# A nanobody interface with a DUF2007 domain-containing protein

The starting design was a 125-residue nanobody that sat against a largely loop-built surface of its target, a DUF2007 domain-containing protein from Clostridia incertae sedis. All structures and binding effects described here were computed, not measured. Residues are numbered sequentially along each chain rather than by an antibody scheme.

Target sequence: MLYCPRCSLLAEGTCPQCGGKVREPRENDPVLFARTDALHAAMLEPLLEEEQIPSSRGATVGAAFAMDGGMPMEEIRLYVPYGAYARALELLETIEGAPADEP

Starting nanobody: QVQLVESGGGSVQAGGSLRLSCAASGNTDDIVAMGWFRQGPGKEREGVASIYLSPELIYYTDSVKGRFTISQDNAKNTIYLQMNSLKPEDTAMYFCAGQDYDDDMSFSAPGYAYWGRGTQVTVSS

Predicted structure:
């Protein structure tokens, strides 16, 4: 498991988004763990805070994606420190129920 | 070589506002995050705000949350710090810092490869 610090993504080889340099992930590296909607993000963020897991939203892409029509409206990208990544995924699955995976 | 140049410092009365800018130049392709640090008289340098440039992830130290806003203009390789509701405790030399691809992703002064010369902010009561 490797990490792209440019894109804040976990990778197995090169970065799946930029193809750039990767390194071993470190505990405090911000990692994308969820692409979700505003409702689920609003439910998830308080749960993360309750467990003292810091989280952040990436750049707002809703307006740009709404213009394209090919992506869901109001896509929210959520990031956590790598040290909390596994727990954040568990919380996400609880909120979203069935498939939390990306296509 | 990367150079970071701060601007926008100055003197203001408590409750006032200032906007700091930091322009990055040179070989900036490996910069993955930038941030603002400050050092008051006789104090250790502390992180104030940071931004991860591509995903635009933002962090603030507790004492400035709700008052300071970090932002970027990616086309100009520039970050900003909008400082509102300034207090005398905010008086410090403010430094822009840049985190390289291989640095630790953290707010601490260790782990940032590039530093500006700083810009003075003075808040009078």
């Amino acid at each position: 498991m490797l990490y792209c610090p440019r894109c804040s993504l976990l990778a197995e080889g090169t970065c799946p988004q930029c193809g750039g340099k990767v390194r071993e992930p470190r505990e405090n590296d911000p990692v994308l763990f969820a692409r979700t909607d505003a409702l689920h993000a609003a439910m998830l963020e308080p749960l993360l805070e309750e467990e003292q897991i810091p989280s952040s939203r990436g750049a707002t892409v809703g307006a740009a994606f709404a213009m394209d029509g090919g992506m869901p409206m109001e896509e929210i990208r959520l990031y956590v420190p790598y040290g909390a990544y596994a727990r954040a995924l568990e919380l996400l699955e609880t909120i979203e129920g069935a498939p939390a995976d990306e296509p | 070589q990367v150079q970071l140049v701060e601007s926008g410092g100055g003197s203001v009365q408590a409750g006032g506002s200032l906007r700091l800018s930091c322009a990055a130049s040179g070989n900036t392709d490996d910069i993955v995050a930038m941030g603002w640090f400050r050092q008051g008289p006789g104090k250790e340098r502390e992180g104030v705000a940071s931004i991860y440039l591509s995903p635009e992830l933002i962090y603030y130290t507790d004492s400035v949350k709700g008052r300071f806003t970090i932002s970027q203009d990616n086309a100009k390789n520039t970050i900003y710090l909008q400082m509102n509701s300034l207090k005398p405790e905010d008086t410090a030399m403010y430094f822009c810092a840049g985190q390289d691809y291989d640095d630790d992703m953290s707010f601490s002064a260790p782990g940032y490869a590039y530093w500006g010369r700083g810009t003075q902010v003075t808040v009078s009561s």

In CDR1, the binder's Asp29 and Val32 met target Arg6, and its Asp30 formed a salt bridge with target Lys21. CDR2 rested Tyr52 and Leu57 on target Pro30, while Pro55 packed on target Tyr79 and shared a backbone hydrogen bond with target Ala59. CDR3 laid Tyr101 against target Pro5 and Lys21, turned Asp102 through Asp104 toward target Arg26, and set Met105 on target Asp29 and Pro30. Each candidate was built on the best design so far, called the working design, and compared with it.

## The flanks of target Pro30 and the basic loops

The predicted outcome of Y52H for engagement of the target was essentially no change. Histidine packed on target Pro30 as tyrosine had, suggesting that either ring could cover the proline. The pose shifted, adding CDR2 contacts while CDR1 lost its hold on target Arg6 and Lys21. The mutation was not kept.

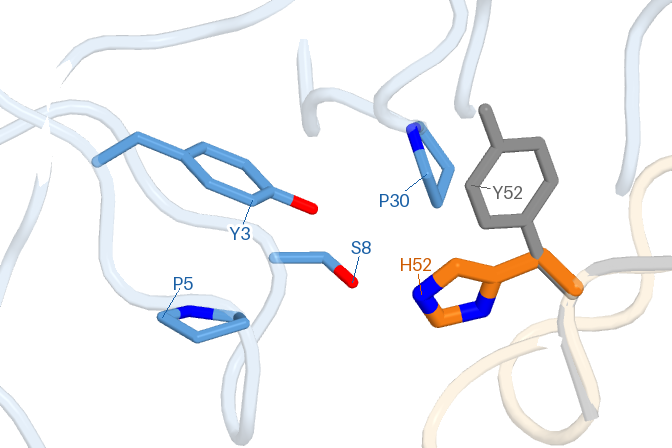
Y52H near target Pro5, Ser8 and Pro30, with the old binder laid onto the new pose (old side chain gray, new orange, target residues blue). The close-ups each come from a single predicted structure, whose polar contacts are dashed; only those that persist from model to model count as bonds in the text.

The binder with I58L/Y101D was expected to bind less avidly than the working design, and was set aside. Its Ile58 had only grazed target Ser56, whereas Tyr101 had packed on target Pro5 and Lys21 and made a backbone hydrogen bond to target Arg23. A short aspartate may have been a poor substitute for the ring, but the candidate could not be placed reliably and neither mutation was isolated.

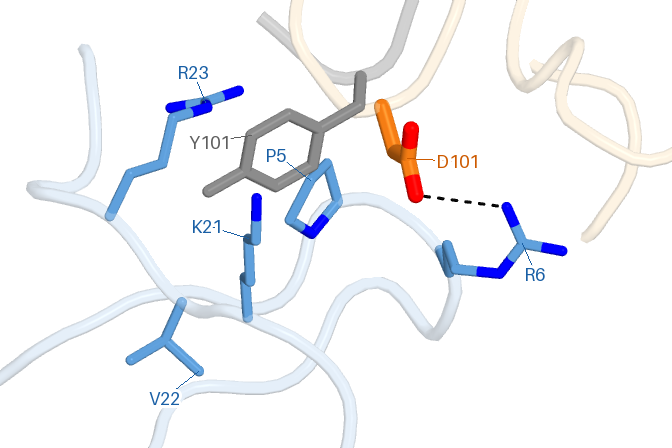
Y101D beside target Pro5, Arg6, Lys21 and Arg23.

Once D104W was introduced, the nanobody became a weaker binder in the model, so Asp104 stayed. Tryptophan removed the charge that had paired with target Arg26 and added considerable bulk, either of which might have mattered. No dependable pose emerged to distinguish them.

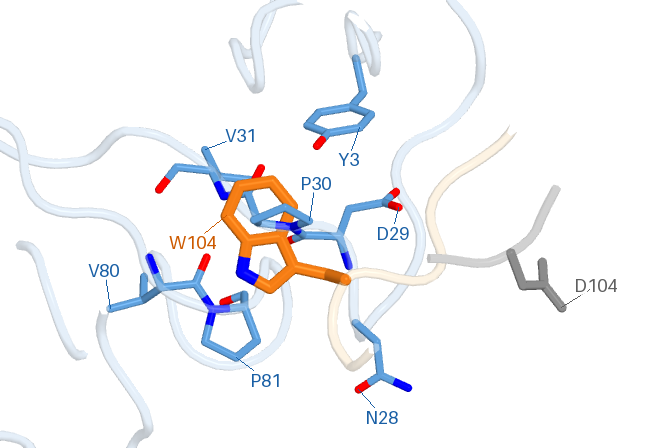
D104W near target Asn28, Asp29 and Pro30, with the variant laid onto the earlier design's pose.

In the D30L variant, computed recognition of the target roughly equalled that of the working design. Leucine gave up the salt bridge to target Lys21 and found no lasting partner. As the pose shifted, CDR1 lost contacts with target Pro5 and Arg6, and gains in CDR2 perhaps compensated. Asp30 was retained.

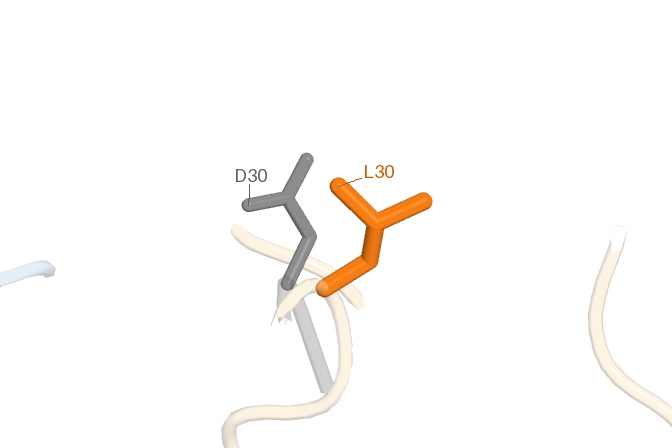
D30L with the old binder laid onto the new pose and no target residue close enough to draw.

Y101R brought a predicted loss of engagement and was dropped. The binding mode became uncertain, so no new contacts could be assigned. Tyr101 had lain among target Arg6, Lys21 and Arg23, where another positive charge would plausibly be repelled.

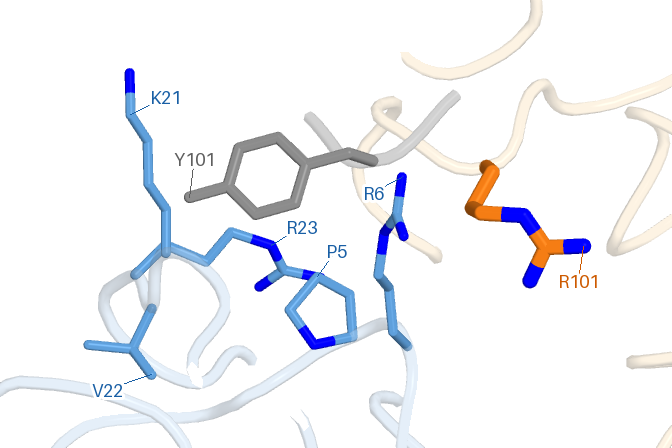
Y101R beside target Pro5, Arg6, Lys21 and Arg23.

## CDR2 and CDR3 along the target's central face

The binder with E56G was predicted to bind more avidly, and became the working design. Its Glu56 had packed on target Ala59, which glycine hardly reached, and its Ser54 lost a hydrogen bond to the backbone of target Arg6. These losses did not explain the gain. Glycine may have eased the turn after the binder's Pro55, or removed a charge that lacked a partner.

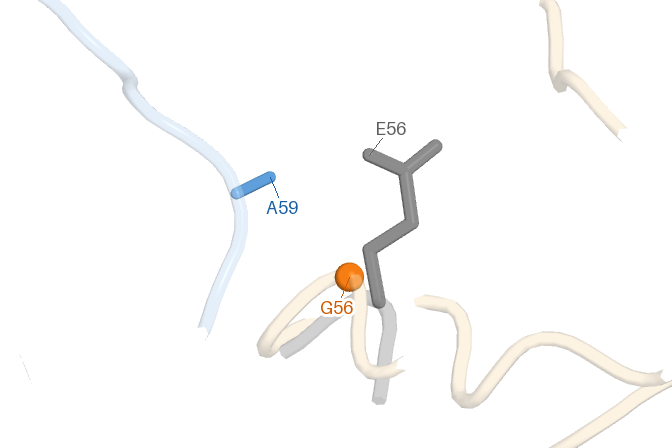
E56G beside target Ala59.

With S54R/M105F added, the modelled binder became tighter still, and both mutations were carried forward. Arg54 extended the serine's packing on target Arg6 to target Cys7. Phe105 concentrated on target Pro30, where methionine had also touched target Pro5 and Asp29, and the binder's Ile31 lost a backbone hydrogen bond to target Arg6. An aromatic face suits a proline ring, although the credit could not be divided between the mutations.

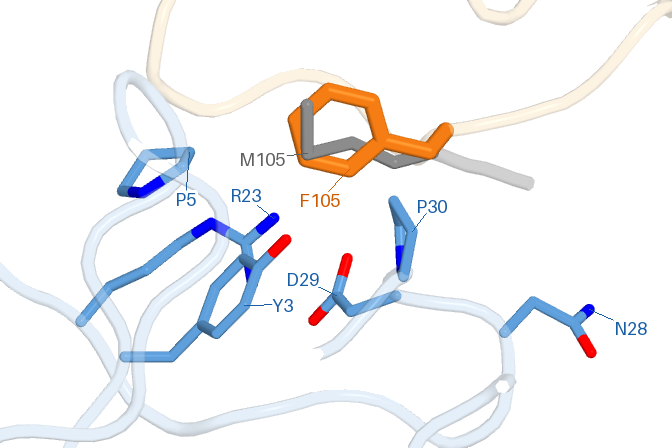
M105F among target Pro5, Asn28, Asp29 and Pro30.

In the Y52R/D104G variant, predicted recognition was poorer, and the pair was not adopted. Arg52 preserved the packing on target Pro30 and added hydrogen bonds to target Ser8 and the backbone of target Pro5. Gly104 surrendered the packing and salt bridge with target Arg26. The binder's Phe105 gained contacts with target Asn28 and Asp29, while its Leu57 left target Ser56. The lost charge pair may have outweighed the additions in this setting.

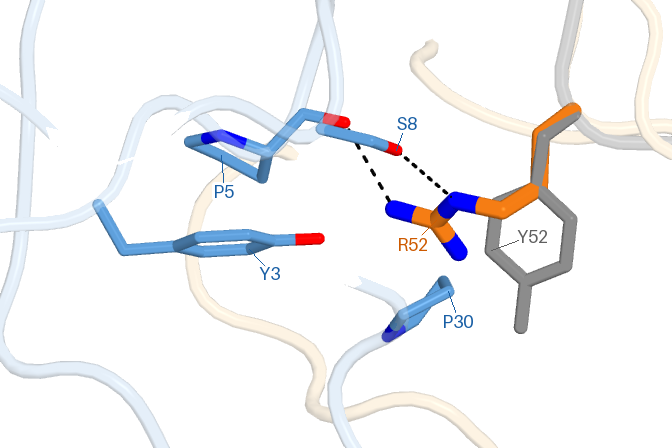
Y52R among target Tyr3, Pro5, Ser8 and Pro30.

The computed effect of Y59N/D103W on engagement was a loss, leaving the working design unchanged. Asn59 did not maintain the tyrosine's hydrogen bond to target Ser56. Trp103, like the aspartate before it, only brushed target Arg23 and Arg26, so its bulk bought no packing while negative charge disappeared from a basic neighbourhood. Either change could have been responsible.

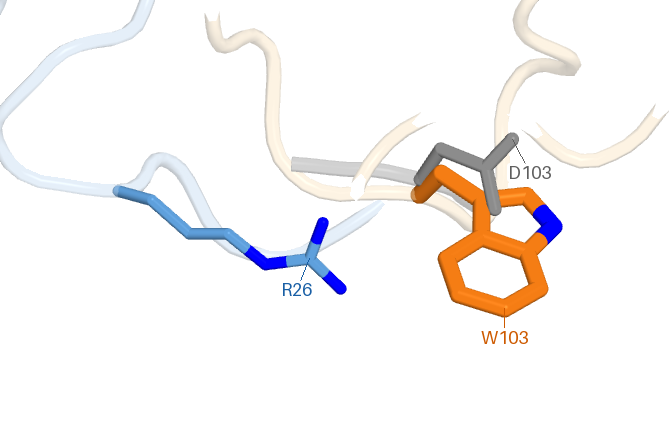
D103W beside target Arg26.

The binder carrying Y52R/L57I/P110K was expected to bind more avidly, and took over as the working design. Arg52 again combined packing on target Pro30 with hydrogen bonds to target Pro5 and Ser8. Ile57 kept the leucine's contact with target Tyr79 but not those with target Pro30 and Ser56, and Phe105 gained packing on target Asn28. Position 110 had no stable contact before or after. Since Y52R had now accompanied both a loss and a gain, its companions evidently mattered.

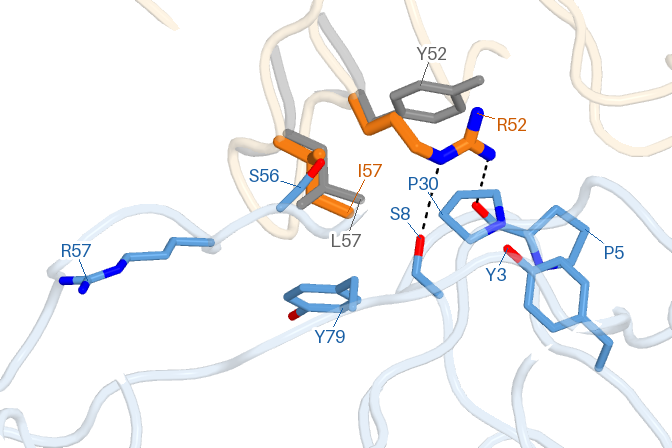
L57I and Y52R near target Pro5, Ser8, Pro30 and Tyr79.

## CDR3 and the target's lysine and arginines

Once Y101E was introduced, the nanobody was predicted to be neither tighter nor weaker, and the mutation was not taken up at this step. Glutamate still packed on target Pro5 and formed salt bridges with target Arg6 and Lys21. These apparently just offset the loss of the ring's packing on the lysine and of backbone hydrogen bonds from position 101 to target Arg23 and from the binder's Asp29 to target Arg6.

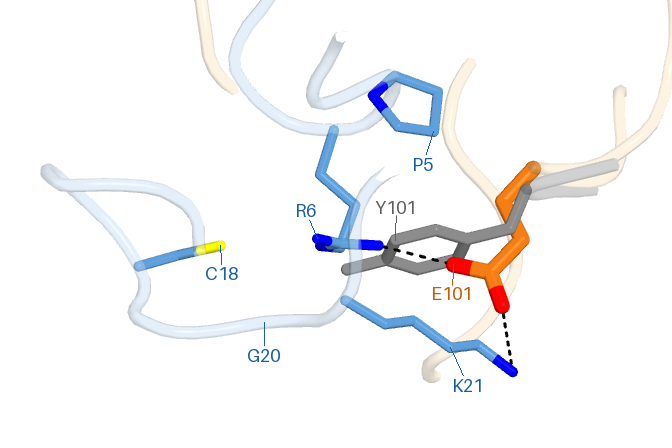
Y101E beside target Pro5, Arg6 and Lys21.

In the G111N variant, modelled recognition was about the same. Neither residue held a contact with the target, consistent with a position outside the interface, and Gly111 remained.

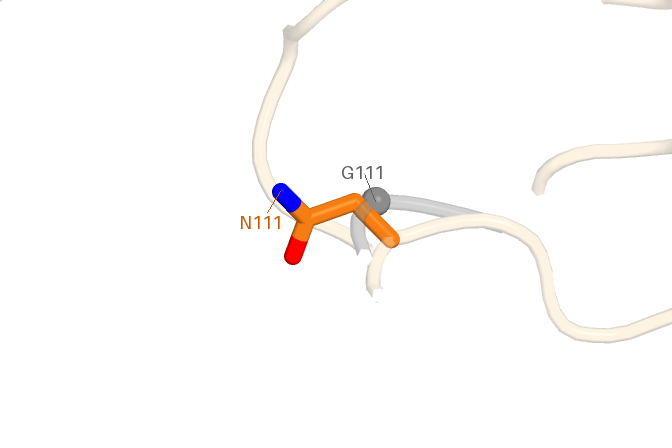
G111N, with no target residue close enough to draw.

The predicted outcome of Y101E/D104G/F107M was an improvement, and all three mutations entered the working design. Glu101 traded the ring's packing for salt bridges to target Arg6 and Lys21, this time keeping the backbone hydrogen bond to target Arg23. Gly104 gave up the pairing with target Arg26, and position 107 remained out of steady contact. The binder's Phe105 gained a backbone hydrogen bond to target Asp29 and its Ile57 reached target Pro30, although its Arg52 released target Ser8. Because Y101E alone had been neutral, the gain probably depended on its partners, perhaps with glycine letting the loop settle differently.

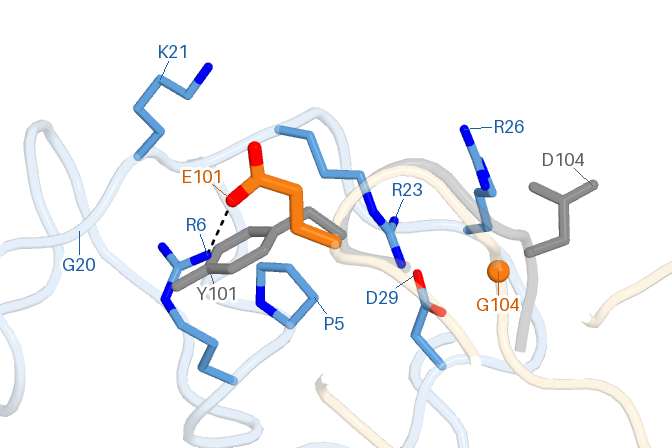
Y101E and D104G near target Arg6, Lys21, Arg23, Arg26 and Asp29.

The binder with S106G was expected to bind far less avidly, and was discarded. Neither serine nor glycine touched the target consistently, yet the binder's Glu101 lost its salt bridges to target Arg6 and Lys21 and its hydrogen bond to target Arg23. Ser106 may therefore have supported a CDR3 conformation that glycine left too flexible.

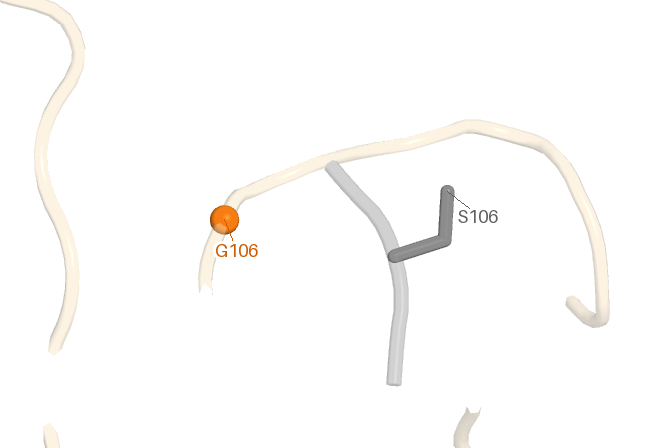
S106G with the old binder laid onto the new pose and no target residue close enough to draw.

## The strand contacts and their neighbouring loops

With R54V/D103L/G104D introduced, the nanobody became a much weaker binder in the model, and none of the mutations was kept. Val54 exchanged packing on target Arg6 for contacts with target Cys7 and Ser8. Leu103 lost the backbone hydrogen bond to target Arg23, and the restored Asp104 failed to recover its salt bridge to target Arg26. The pose shifted, separating the binder's Pro55 from target Ala59, Ile57 from target Tyr79, and Glu101 from target Arg6. New contacts, including a salt bridge from the binder's Asp29 to target Arg6, apparently did not compensate.

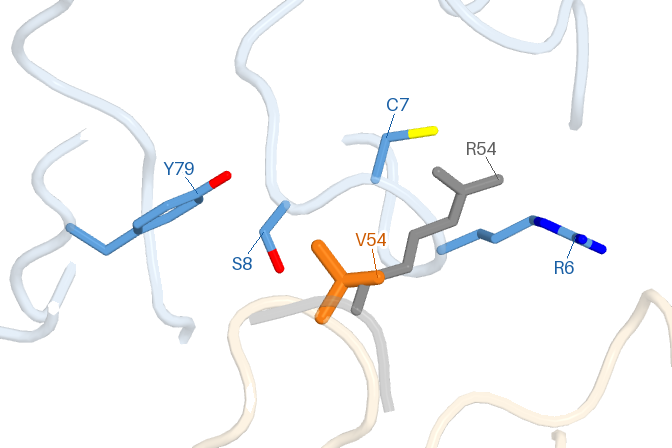
R54V near target Arg6, Cys7, Ser8 and Tyr79, with the old binder laid onto the new pose.

In the I57L/E101D/F105S variant, predicted recognition was poorer, and the working design stood. Leu57 added packing on target Ser56, and Arg52 regained target Ser8. However, the shorter Asp101, though it packed on target Pro5 and paired with target Arg6, no longer reached target Lys21 or Arg23, and Asp103 also lost target Arg23. Ser105 abandoned the phenylalanine's contacts with target Asn28, Asp29 and Pro30. The smaller CDR3 side chains were the likelier causes, though neither was isolated.

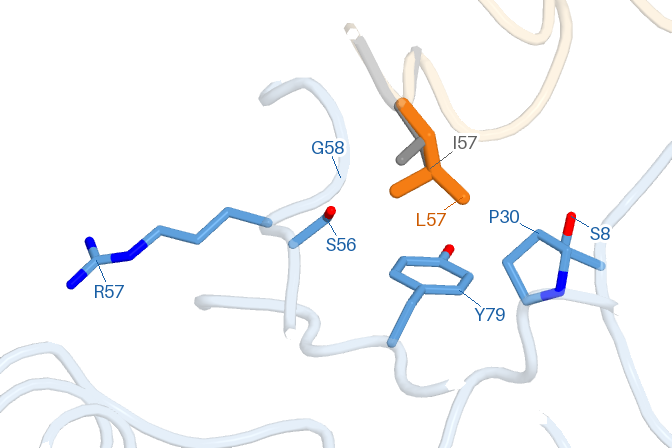
I57L near target Pro30, Ser56 and Tyr79.

## The interface as a whole

The best design carried Y52R/S54R/E56G/L57I/Y101E/D104G/M105F/F107M/P110K. It was predicted to bind far better than the starting nanobody, through a confidently modelled interface.

Final nanobody: QVQLVESGGGSVQAGGSLRLSCAASGNTDDIVAMGWFRQGPGKEREGVASIRLRPGIIYYTDSVKGRFTISQDNAKNTIYLQMNSLKPEDTAMYFCAGQDEDDGFSMSAKGYAYWGRGTQVTVSS

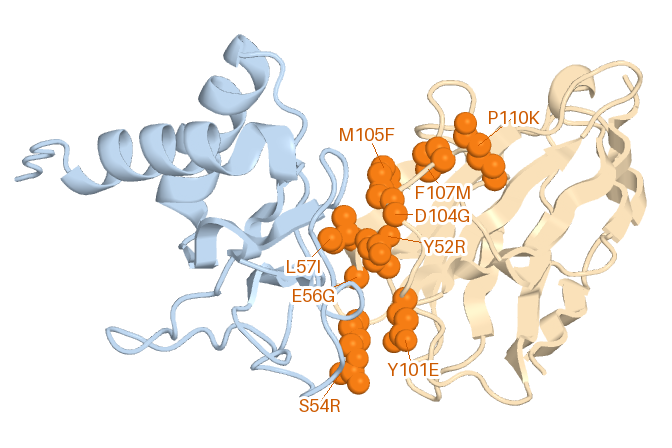
The final complex, with the target pale blue, the binder pale orange and side chains that differ from the start as orange spheres.

The predictions favored covering target Pro30 and Tyr79 with the binder's aromatic Phe105, aliphatic Ile57 and Pro55, with Arg52 supplying both packing and a hydrogen bond to the target backbone. Glycine was preferred to glutamate at position 56, next to the backbone pairing of Pro55 with target Ala59. The binder's Val32 and Arg54 packed on target Arg6. For the target's basic loops, the favored combination placed a glutamate at 101, long enough to span target Arg6 and Lys21, followed by Asp102 and Asp103 making backbone hydrogen bonds to target Arg26 and Arg23. Glycine at 104 was favored only in the company of Y101E/F107M.

The predictions argued against arginine at binder position 101, tryptophan at 104 and, most strongly among single mutations, glycine at 106, despite that position's lack of direct contact. Less certainly, because they came only in combinations, they also disfavored aspartate at 101, large hydrophobic residues at 103 and a small polar residue at 105.